A two-helix minibinder against ribosome-recycling factor

A tyrosine on a loop is the landmark of this site on ribosome-recycling factor from Trichlorobacter lovleyi. A second tyrosine sits beside it on a strand, with a tryptophan and several polar residues nearby. All structures and outcomes here are computed, with effects on binding predicted from modelled interfaces and never measured.

The target sequence is: MYKSVITEMKAHMEKSVEDLRKEYQRIRTGRASTSLLDEVKVDYYGNPSSLSQVATLAVPEPRTITITPWESKMIGPIEKAILNANLGLTPGNDGKLIRLNLPPLTEERRKEIVKGMKKMDEDHKVAVRNIRRKAIDDLKKMEKDKSITEDELKKAEKEVQTVTDSIIAKLDEILAHKEKEVMEV

The starting binder, 67 residues long, is: SERRRERRKRIKFLIKVLPNDIRQLRKVADEMAQGKGDPEETRKKMIKIIKYMIEAAKALKKVLKEQ

Co-folded model of the target and the binder:
């Protein structure tokens, strides 16, 4: 009887968790990732190709991407492709590999990012608590209408709190993980 | 094992490049046979594709010899 209320509540709360993950993915930290180059295409002897098809991509340091072409002839074409992609990055090369250095975040900017992340987390926690409140109100109405017993209401309220606590823990974990990532850049 | 996996990816990629270049060469040759386009530009395009095929074949040969 009351399980559908809890199932719907959990689904709504899980959507809030996923929304926070998506918000954090949009945060530009300046941390190097080969995925920054996914859109870059280079002409390989008449074949438009991704950089990973013609080079080894690595992140040897948090703000550094290295691109080691399998063929040294490809250094020029790859540099041109990176510049044409308008990523705001100026490649350097030593004749064997291409190095991209991402600019570091200032300490001030880093603190601003973390503050915004904490605000987003708290907003999602508020949303989760509002979803909990709605579910408890629905359960109390069901008990008042005699659709569930008083004992069933007490069991349902405990289950609501357990699910809510689990969701809040997920939000805490997401913040902690992303904050660590930002502080390491 | 990571080096061996990367080498297999290189070989698979290069094996696809050559057939694609052959298809492009055939397309240009068909256009020439139909009298389409400027003959000198068509000739230059065919020579360019042939140069690409030679370079792709050299790359494949080099990867095969690296063991």
């Amino acid at each position: 009887m009351y399980k559908s209320v809890i199932t719907e509540m959990k689904a709504h709360m899980e959507k809030s968790v996923e929304d926070l993950r998506k918000e954090y993915q949009r945060i530009r930290t300046g941390r190097a990732s080969t995925s920054l180059l996914d859109e870059v295409k280079v002409d390989y002897y008449g074949n438009p190709s991704s950089l990973s098809q013609v080079a080894t991509l690595a992140v040897p340091e948090p703000r550094t991407i290295t691109i080691t072409p399998w063929e040294s002839k490809m250094i020029g074409p790859i540099e041109k492709a990176i510049l044409n992609a308008n990523l705001g990055l100026t490649p350097g090369n030593d004749g064997k590999l291409i190095r991209l250095n991402l600019p570091p975040l200032t300490e001030e900017r880093r603190k601003e990012i973390v503050k915004g992340m904490k605000k987003m987390d708290e907003d999602h926690k508020v949303a989760v608590r509002n979803i909990r409140r709605k579910a408890i109100d629905d359960l109390k109405k069901m008990e008042k209408d005699k659709s569930i017993t008083e004992d069933e209401l007490k069991k349902a309220e405990k289950e609501v709190q357990t699910v809510t606590d689990s969701i809040i823990a997920k939000l805490d974990e997401i913040l902690a993980h992303k904050e660590k990532e930002v502080m390491e850049v | 094992s990571e080096r061996r996996r990367e080498r297999r990816k290189r070989i698979k990629f290069l094996i696809k490049v050559l057939p694609n270049d052959i298809r492009q060469l055939r397309k240009v040759a068909d256009e020439m046979a139909q009298g389409k386009g400027d003959p000198e530009e068509t000739r230059k395009k065919m020579i360019k594709i042939i140069k690409y095929m030679i370079e792709a074949a050299k790359a494949l040969k080099k990867v095969l010899k690296e063991q």

The binder's first helix runs along the site. Its Glu6 hydrogen-bonds to target Thr56, Arg10 rests on target Trp70, and Phe13, Leu14 and Val17 gather around target Tyr44. Further along, Asn20 and Asp21 hydrogen-bond to target Asn47. From the second helix, Tyr52 and Glu55 meet the loop tyrosine, target Tyr45. Each round makes two substitutions in the incumbent, the best binder so far, and is judged against it.

Round 1 changes Phe13 to His and Ala59 to Val, giving a better predicted binder. On the first helix, Phe13 lay against target Tyr44, Ser49, Gln53 and Val54. Histidine gives up Val54 but adds a hydrogen bond to Ser49, so a polar ring seems to suit this partly polar patch. On the second helix, Ala59 only grazed the target, whereas valine reaches target Glu71, and binder Ala56 now meets target Tyr45. Either substitution could account for the gain, and both are carried forward.

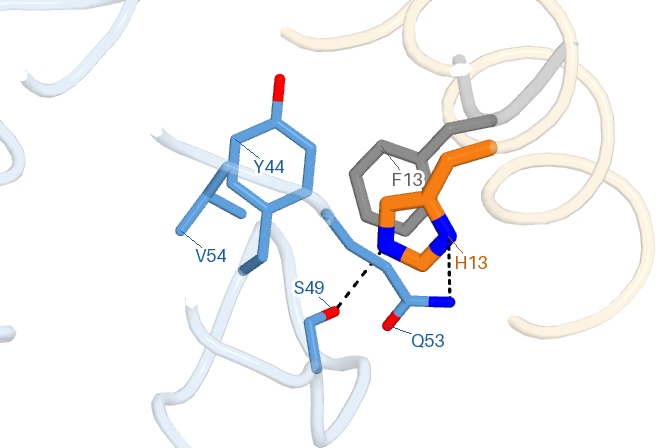
Phe13 to His beside target Tyr44, Ser49, Gln53 and Val54, with the old side chain gray, the new one orange and target residues blue. Here and below, any dashes link polar atoms that lie close in one sampled model; only those that persist from model to model count as bonds in the text.

Round 2 takes Arg10 to Lys and Asp21 to Trp, and the result is a far poorer predicted binder. The model cannot place it reliably, leaving no new contacts to read. Lysine keeps the charge but lacks the flat guanidinium group that may help arginine lie on target Trp70. Tryptophan puts a bulky ring where aspartate hydrogen-bonded to target Asn47. Either could be the trouble.

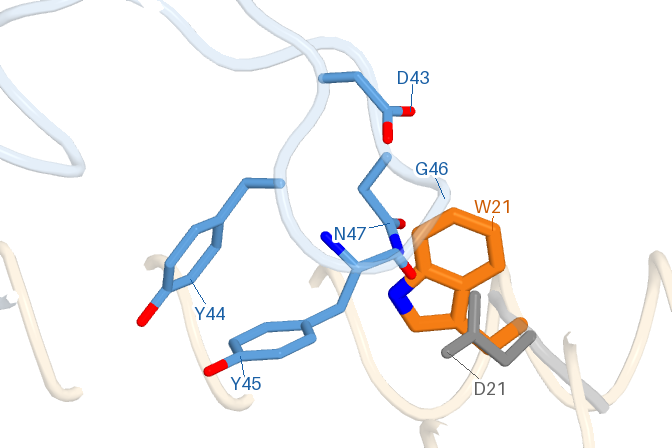
Asp21 to Trp, laid onto the incumbent's pose, near target Tyr45, Gly46 and Asn47.

In round 3, His13 to Leu and Tyr52 to Glu make a much poorer predicted binder. Leucine still touches target Tyr44 and Gln53 but loses Ser49, to which its side chain cannot hydrogen-bond. Glutamate stays on target Tyr45, leaves Gly46 and brings a negative charge close to target Asp43. Repulsion between the two acids plausibly adds to the cost of the lost contacts.

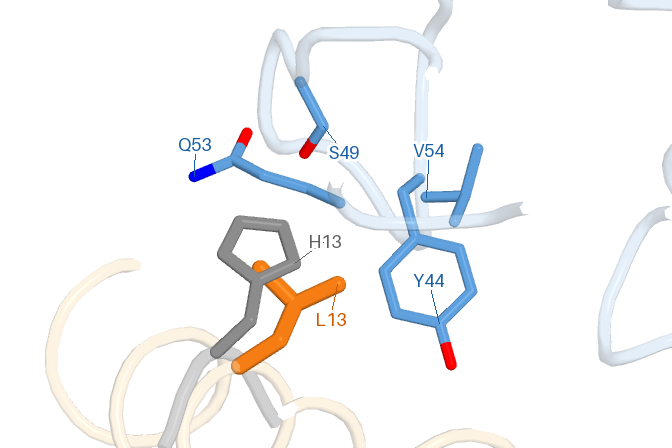
His13 to Leu among target Tyr44, Ser49, Gln53 and Val54.

Round 4 pairs Ile22 to Leu with Tyr52 to Asn. This is a better predicted binder, and it becomes the incumbent. Position 22, on the first helix, makes no lasting contact with the target in either form. Asparagine at 52 keeps target Tyr45 and lets go of Gly46, as glutamate did, but brings no charge toward Asp43. A large ring is evidently optional here, though the contacts do not explain the improvement.

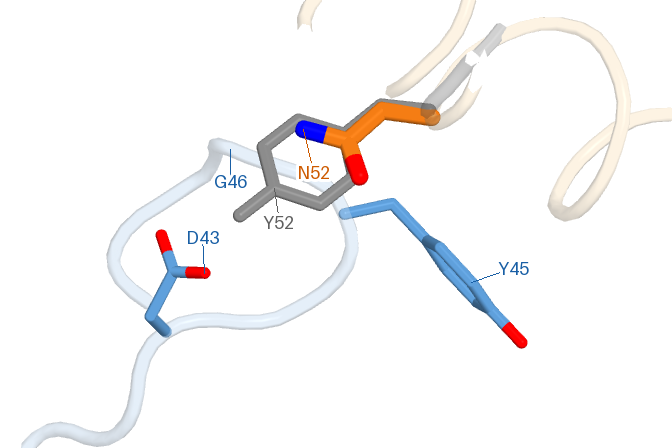
Tyr52 to Asn near target Asp43, Tyr45 and Gly46.

With Lys9 to Thr and Asp21 to Ser, round 5 leaves predicted binding about level. Lys9, on the first helix, lay against target Ser52, which the shorter threonine only brushes. Serine gives up the hydrogen bond to target Asn47, and binder Val59 loses a contact it has with target Tyr45 in the incumbent. These interactions appear dispensable in this combination, but the incumbent stays.

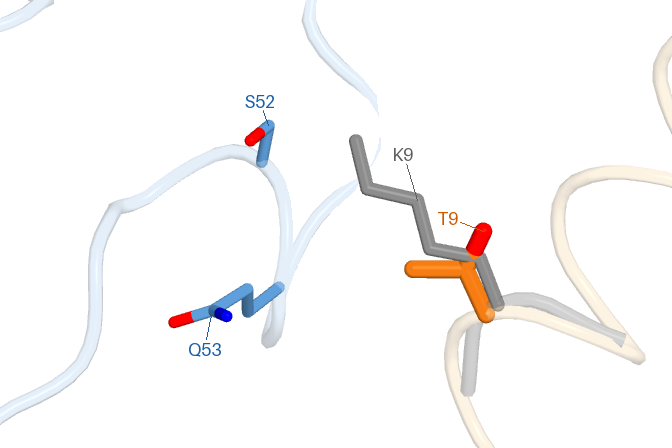
Lys9 to Thr beside target Ser52 and Gln53.

Round 6 tries Arg10 to Val and Asn52 to Val, producing a far poorer predicted binder. No dependable arrangement of the complex emerges. Valine is probably too short to cover target Trp70 as arginine did, and at 52 it replaces a polar amide beside target Tyr45 with a branched hydrocarbon. Both variants lacking Arg10 have now fared badly, though each carries a second change.

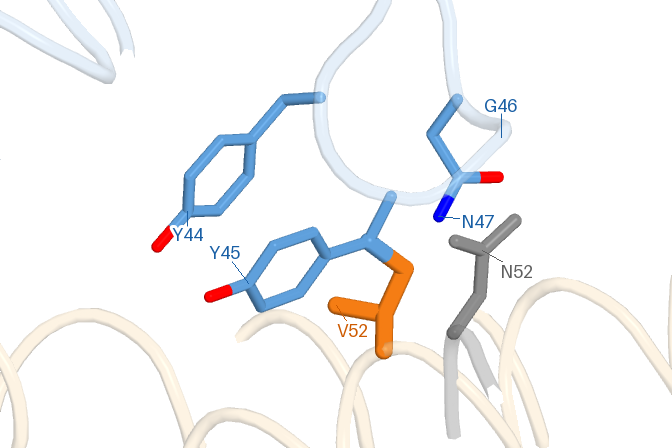
Asn52 to Val near target Tyr44, Tyr45, Gly46 and Asn47.

Glu6 to Ser and Val59 to Leu, in round 7, also yield a much poorer predicted binder. Glu6 hydrogen-bonded to target Thr56 and lay against both it and Trp70, while serine scarcely reaches either. Binder Lys9 also slips off target Ser52. Leucine at 59 keeps valine's partners, target Tyr45 and Glu71. The visible losses are thus on the first helix, although the larger leucine may fit less well too.

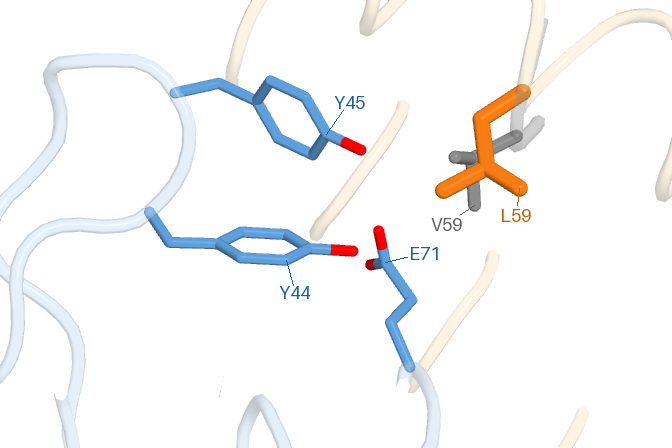
Val59 to Leu beside target Tyr44, Tyr45 and Glu71.

Round 8 changes His13 to Asn and Val17 to Leu. The variant is a far poorer predicted binder, with no trustworthy placement on the target. Asparagine can form hydrogen bonds but has no ring to set against target Tyr44. Leucine extends further than the valine that sat against target Tyr44 and Asn47, and may crowd them. The two changes lie a helical turn apart and could disturb the same patch.

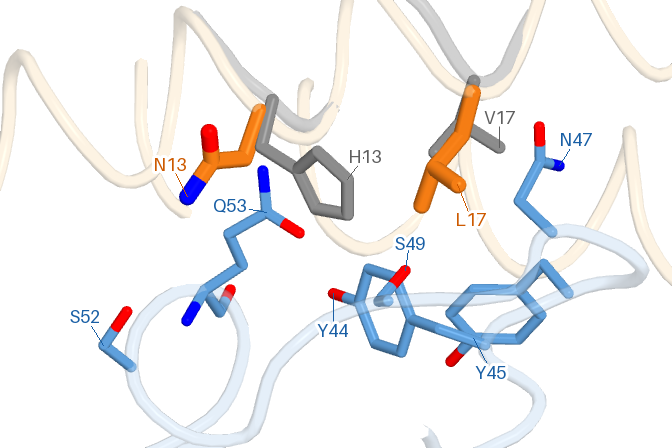
His13 to Asn and Val17 to Leu, laid onto the incumbent's pose, near target Tyr44, Asn47, Ser49 and Gln53.

For round 9, Val17 to Phe and Asp21 to Thr give a markedly poorer predicted binder. Phenylalanine keeps target Asn47 but trades Tyr44 for Tyr45, and threonine only skims Asn47. Binder Asn20 also loses its hydrogen bond to that residue, and binder Lys9 leaves target Ser52. Since round 5 tolerated losing the Asp21 bond, the likelier explanation is that the large ring at 17 displaces the helix.

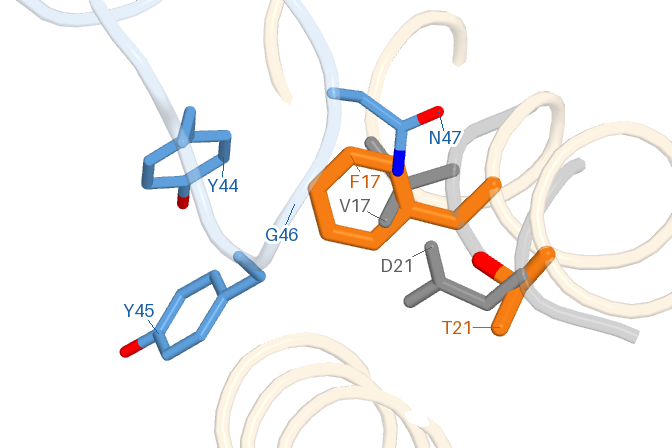
Val17 to Phe and Asp21 to Thr beside target Tyr44, Tyr45, Gly46 and Asn47.

Round 10 introduces Asn52 to Leu and Val59 to Pro, and this too is a far poorer predicted binder. Its position on the target is uncertain. Both original residues touched target Tyr45. Proline lacks the backbone NH needed for regular helical hydrogen bonding and may distort the second helix, so the result says little about leucine alone.

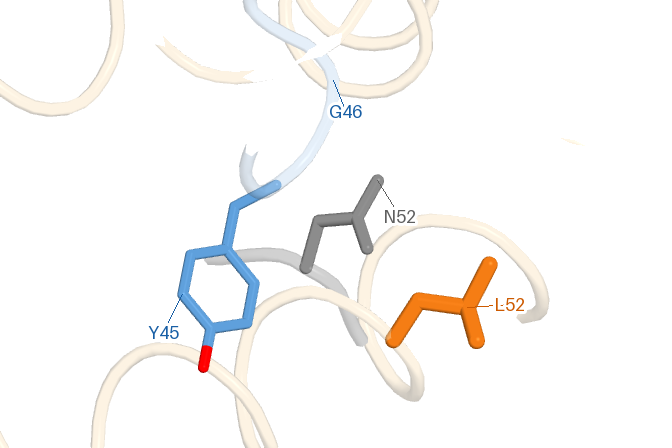
Asn52 to Leu, laid onto the incumbent's pose, near target Tyr45 and Gly46.

In round 11, Leu14 to Gly and Ala56 to Val make a much poorer predicted binder. The model settles on no reliable complex. Glycine removes the side chain that lay against target Tyr44 and tends to loosen a helix. Valine adds bulk where the small Ala56 met target Tyr45. A gap at one tyrosine and crowding at the other are both plausible.

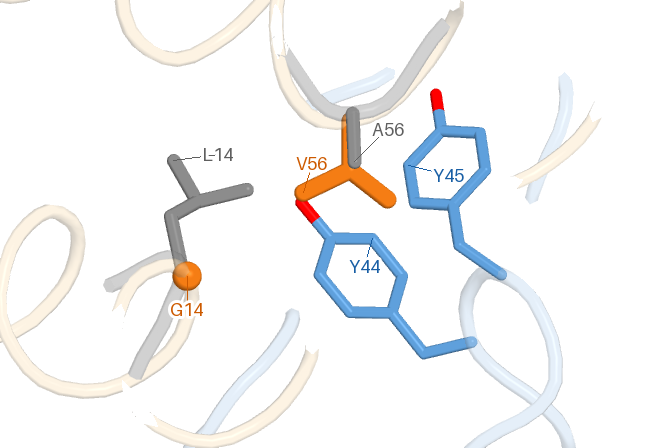
Ala56 to Val and Leu14 to Gly, laid onto the incumbent's pose, near target Tyr44 and Tyr45.

Round 12 combines Lys9 to Glu with Arg10 to Lys, for a far poorer predicted binder. Again the binding geometry is unresolved. Glutamate reverses the charge next to target Ser52, and lysine replaces the arginine on target Trp70. Arg10 to Lys has now fared badly with two different partners, which suggests that positive charge alone is insufficient there.

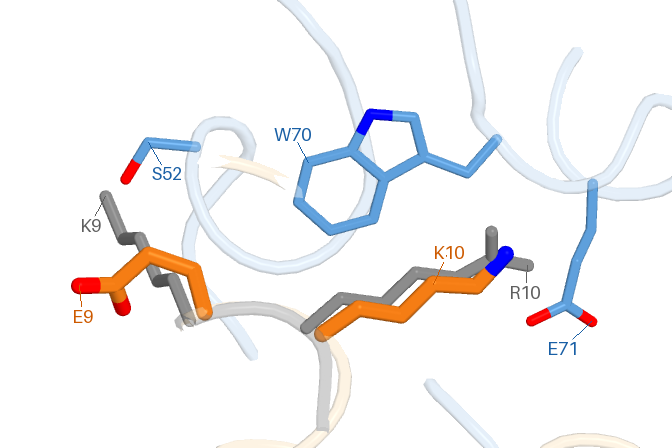
Arg10 to Lys and Lys9 to Glu, laid onto the incumbent's pose, near target Ser52, Trp70 and Glu71.

Round 13 changes Glu6 to Ile and Glu55 to Ser, and the outcome is a better predicted binder. Isoleucine gives up target Thr56, hydrogen bond included, but keeps a nonpolar side chain on Trp70. Binder Lys9 shifts from target Ser52 onto Trp70 as well. Serine at 55 still touches target Tyr45. Set beside round 7, this suggests that covering the tryptophan matters more than bonding to Thr56. Both substitutions enter the incumbent.

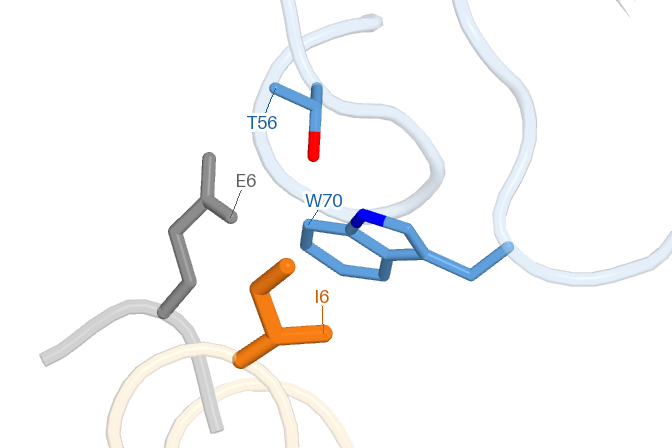
Glu6 to Ile beside target Thr56 and Trp70.

Asp21 to Asn and Lys27 to Arg, in round 14, give an equally good predicted binder, near enough, and the incumbent stands. Asparagine exchanges the hydrogen bond to target Asn47 for one to the backbone of target Tyr45, apparently an even trade. Position 27, further along the first helix, stays clear of the interface with either residue.

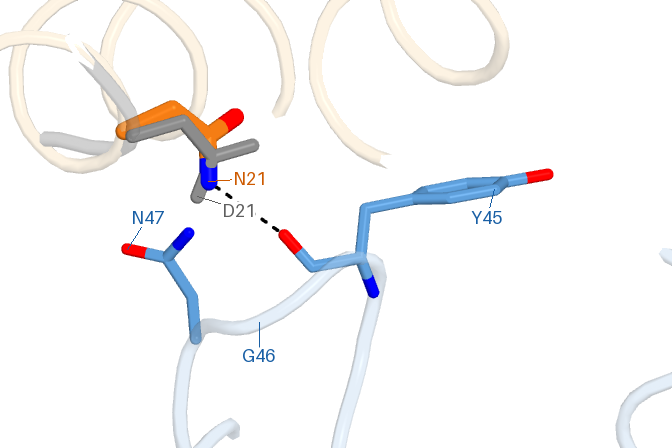
Asp21 to Asn near target Tyr45, Gly46 and Asn47.

Round 15 couples Asp21 to Asn with Lys51 to Glu, and predicted binding is essentially unchanged. Asparagine again switches from target Asn47 to the Tyr45 backbone. Position 51 on the second helix has no persistent target contact, which may be why reversing its charge goes unnoticed.

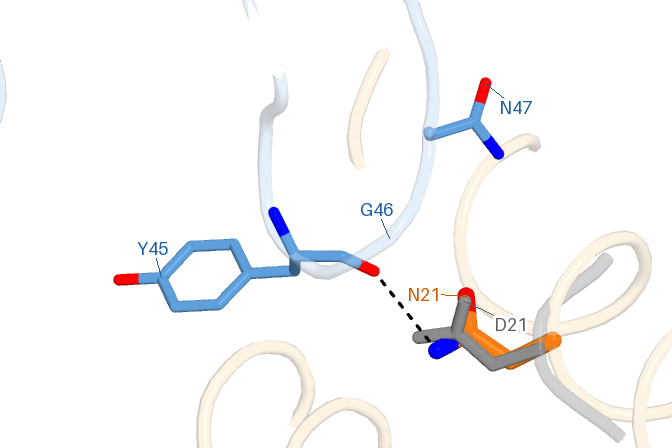
Asp21 to Asn alongside target Tyr45, Gly46 and Asn47.

In round 16, Asp21 to Asn and Ser55 to Glu make a comparable predicted binder, which is not adopted. Asparagine now bonds to both target Asn47 and the Tyr45 backbone. The restored glutamate stays on Tyr45 and forms a salt bridge with target Lys73. Extra polar contacts may gain little when they replace contacts with water. The result also hints that Ile6 supplied more of the gain in round 13 than Ser55 did.

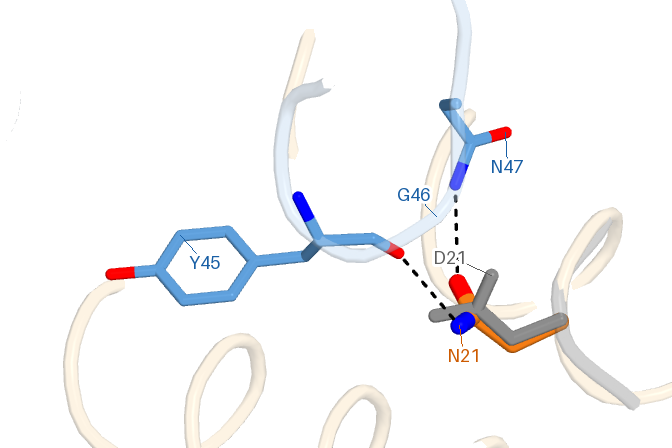
Asp21 to Asn with target Tyr45, Gly46 and Asn47.

Round 17 joins Asp21 to Asn with Gln34 to Ala, giving neither a better nor a poorer predicted binder. Asparagine again makes both hydrogen bonds, and position 34, late in the first helix, has no regular target partner before or after. Aspartate and asparagine look interchangeable at 21, and the incumbent keeps aspartate.

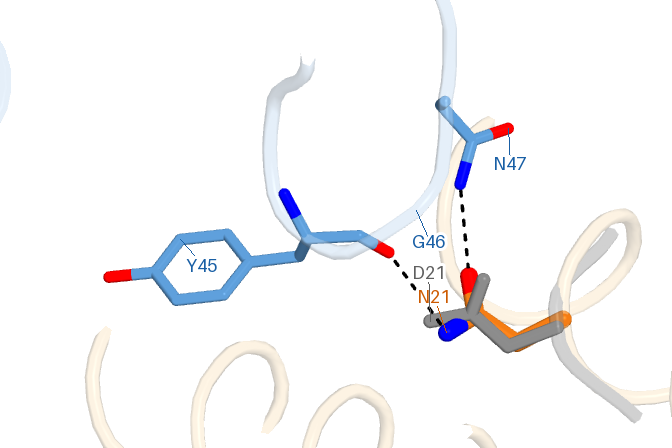
Asp21 to Asn next to target Tyr45, Gly46 and Asn47.

Round 18 takes Asn20 to Val and Asn52 to Arg, and the variant is a poorer predicted binder. Arginine keeps target Tyr45, bonds to its backbone and reaches Gly46. Valine, however, cannot replace the hydrogen bond from Asn20 to target Asn47. Binder Asp21 loses its bond to Asn47 too, and binder Val59 leaves target Tyr45. As in round 9, losing both Asn47 bonds accompanies a decline, although arginine may share the blame.

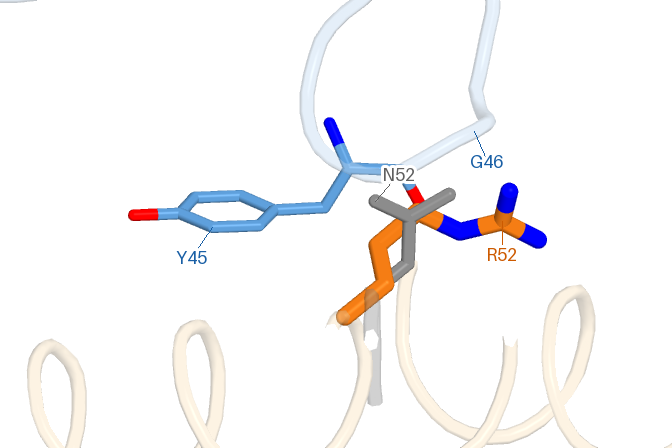
Asn52 to Arg beside target Tyr45 and Gly46.

The best design overall comes from round 13. It carries Glu6 to Ile, Phe13 to His, Ile22 to Leu, Tyr52 to Asn, Glu55 to Ser and Ala59 to Val. It is a far better predicted binder than the start, and its interface is modelled with confidence.

Its sequence is: SERRRIRRKRIKHLIKVLPNDLRQLRKVADEMAQGKGDPEETRKKMIKIIKNMISAAKVLKKVLKEQ

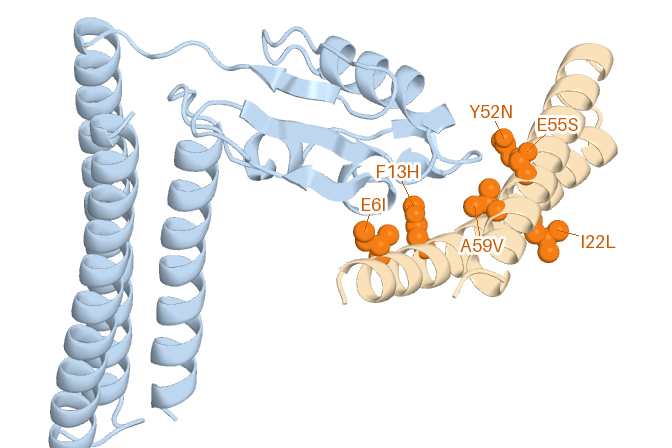
The whole final complex, with the target pale blue, the binder pale orange and side chains that differ from the start as orange spheres.

The predictions favor a binder that covers the target's three aromatic residues, with the caution that every substitution was tested in a pair. Target Trp70 takes Ile6, Lys9 and Arg10, and arginine, which also forms a salt bridge with target Glu71 in the final model, looks hardest to replace. Target Tyr44 takes a polar ring at 13, where histidine also bonds to target Ser49 and the Gln53 backbone, along with leucine at 14 and a compact valine at 17. Target Asn47 is best met by Asn20 and aspartate or asparagine at 21. Around target Tyr45, the models favor the modest side chains of Asn52, Ala56 and Val59, with serine or glutamate at 55.

On the same predictions, avoid replacing Arg10, shrinking position 6 to serine, removing the ring at 13, enlarging 17 or 56, and leaving target Asn47 without a hydrogen bond. Also avoid tryptophan at 21, glycine or proline in the contacting helices, and an acid, valine or leucine at 52.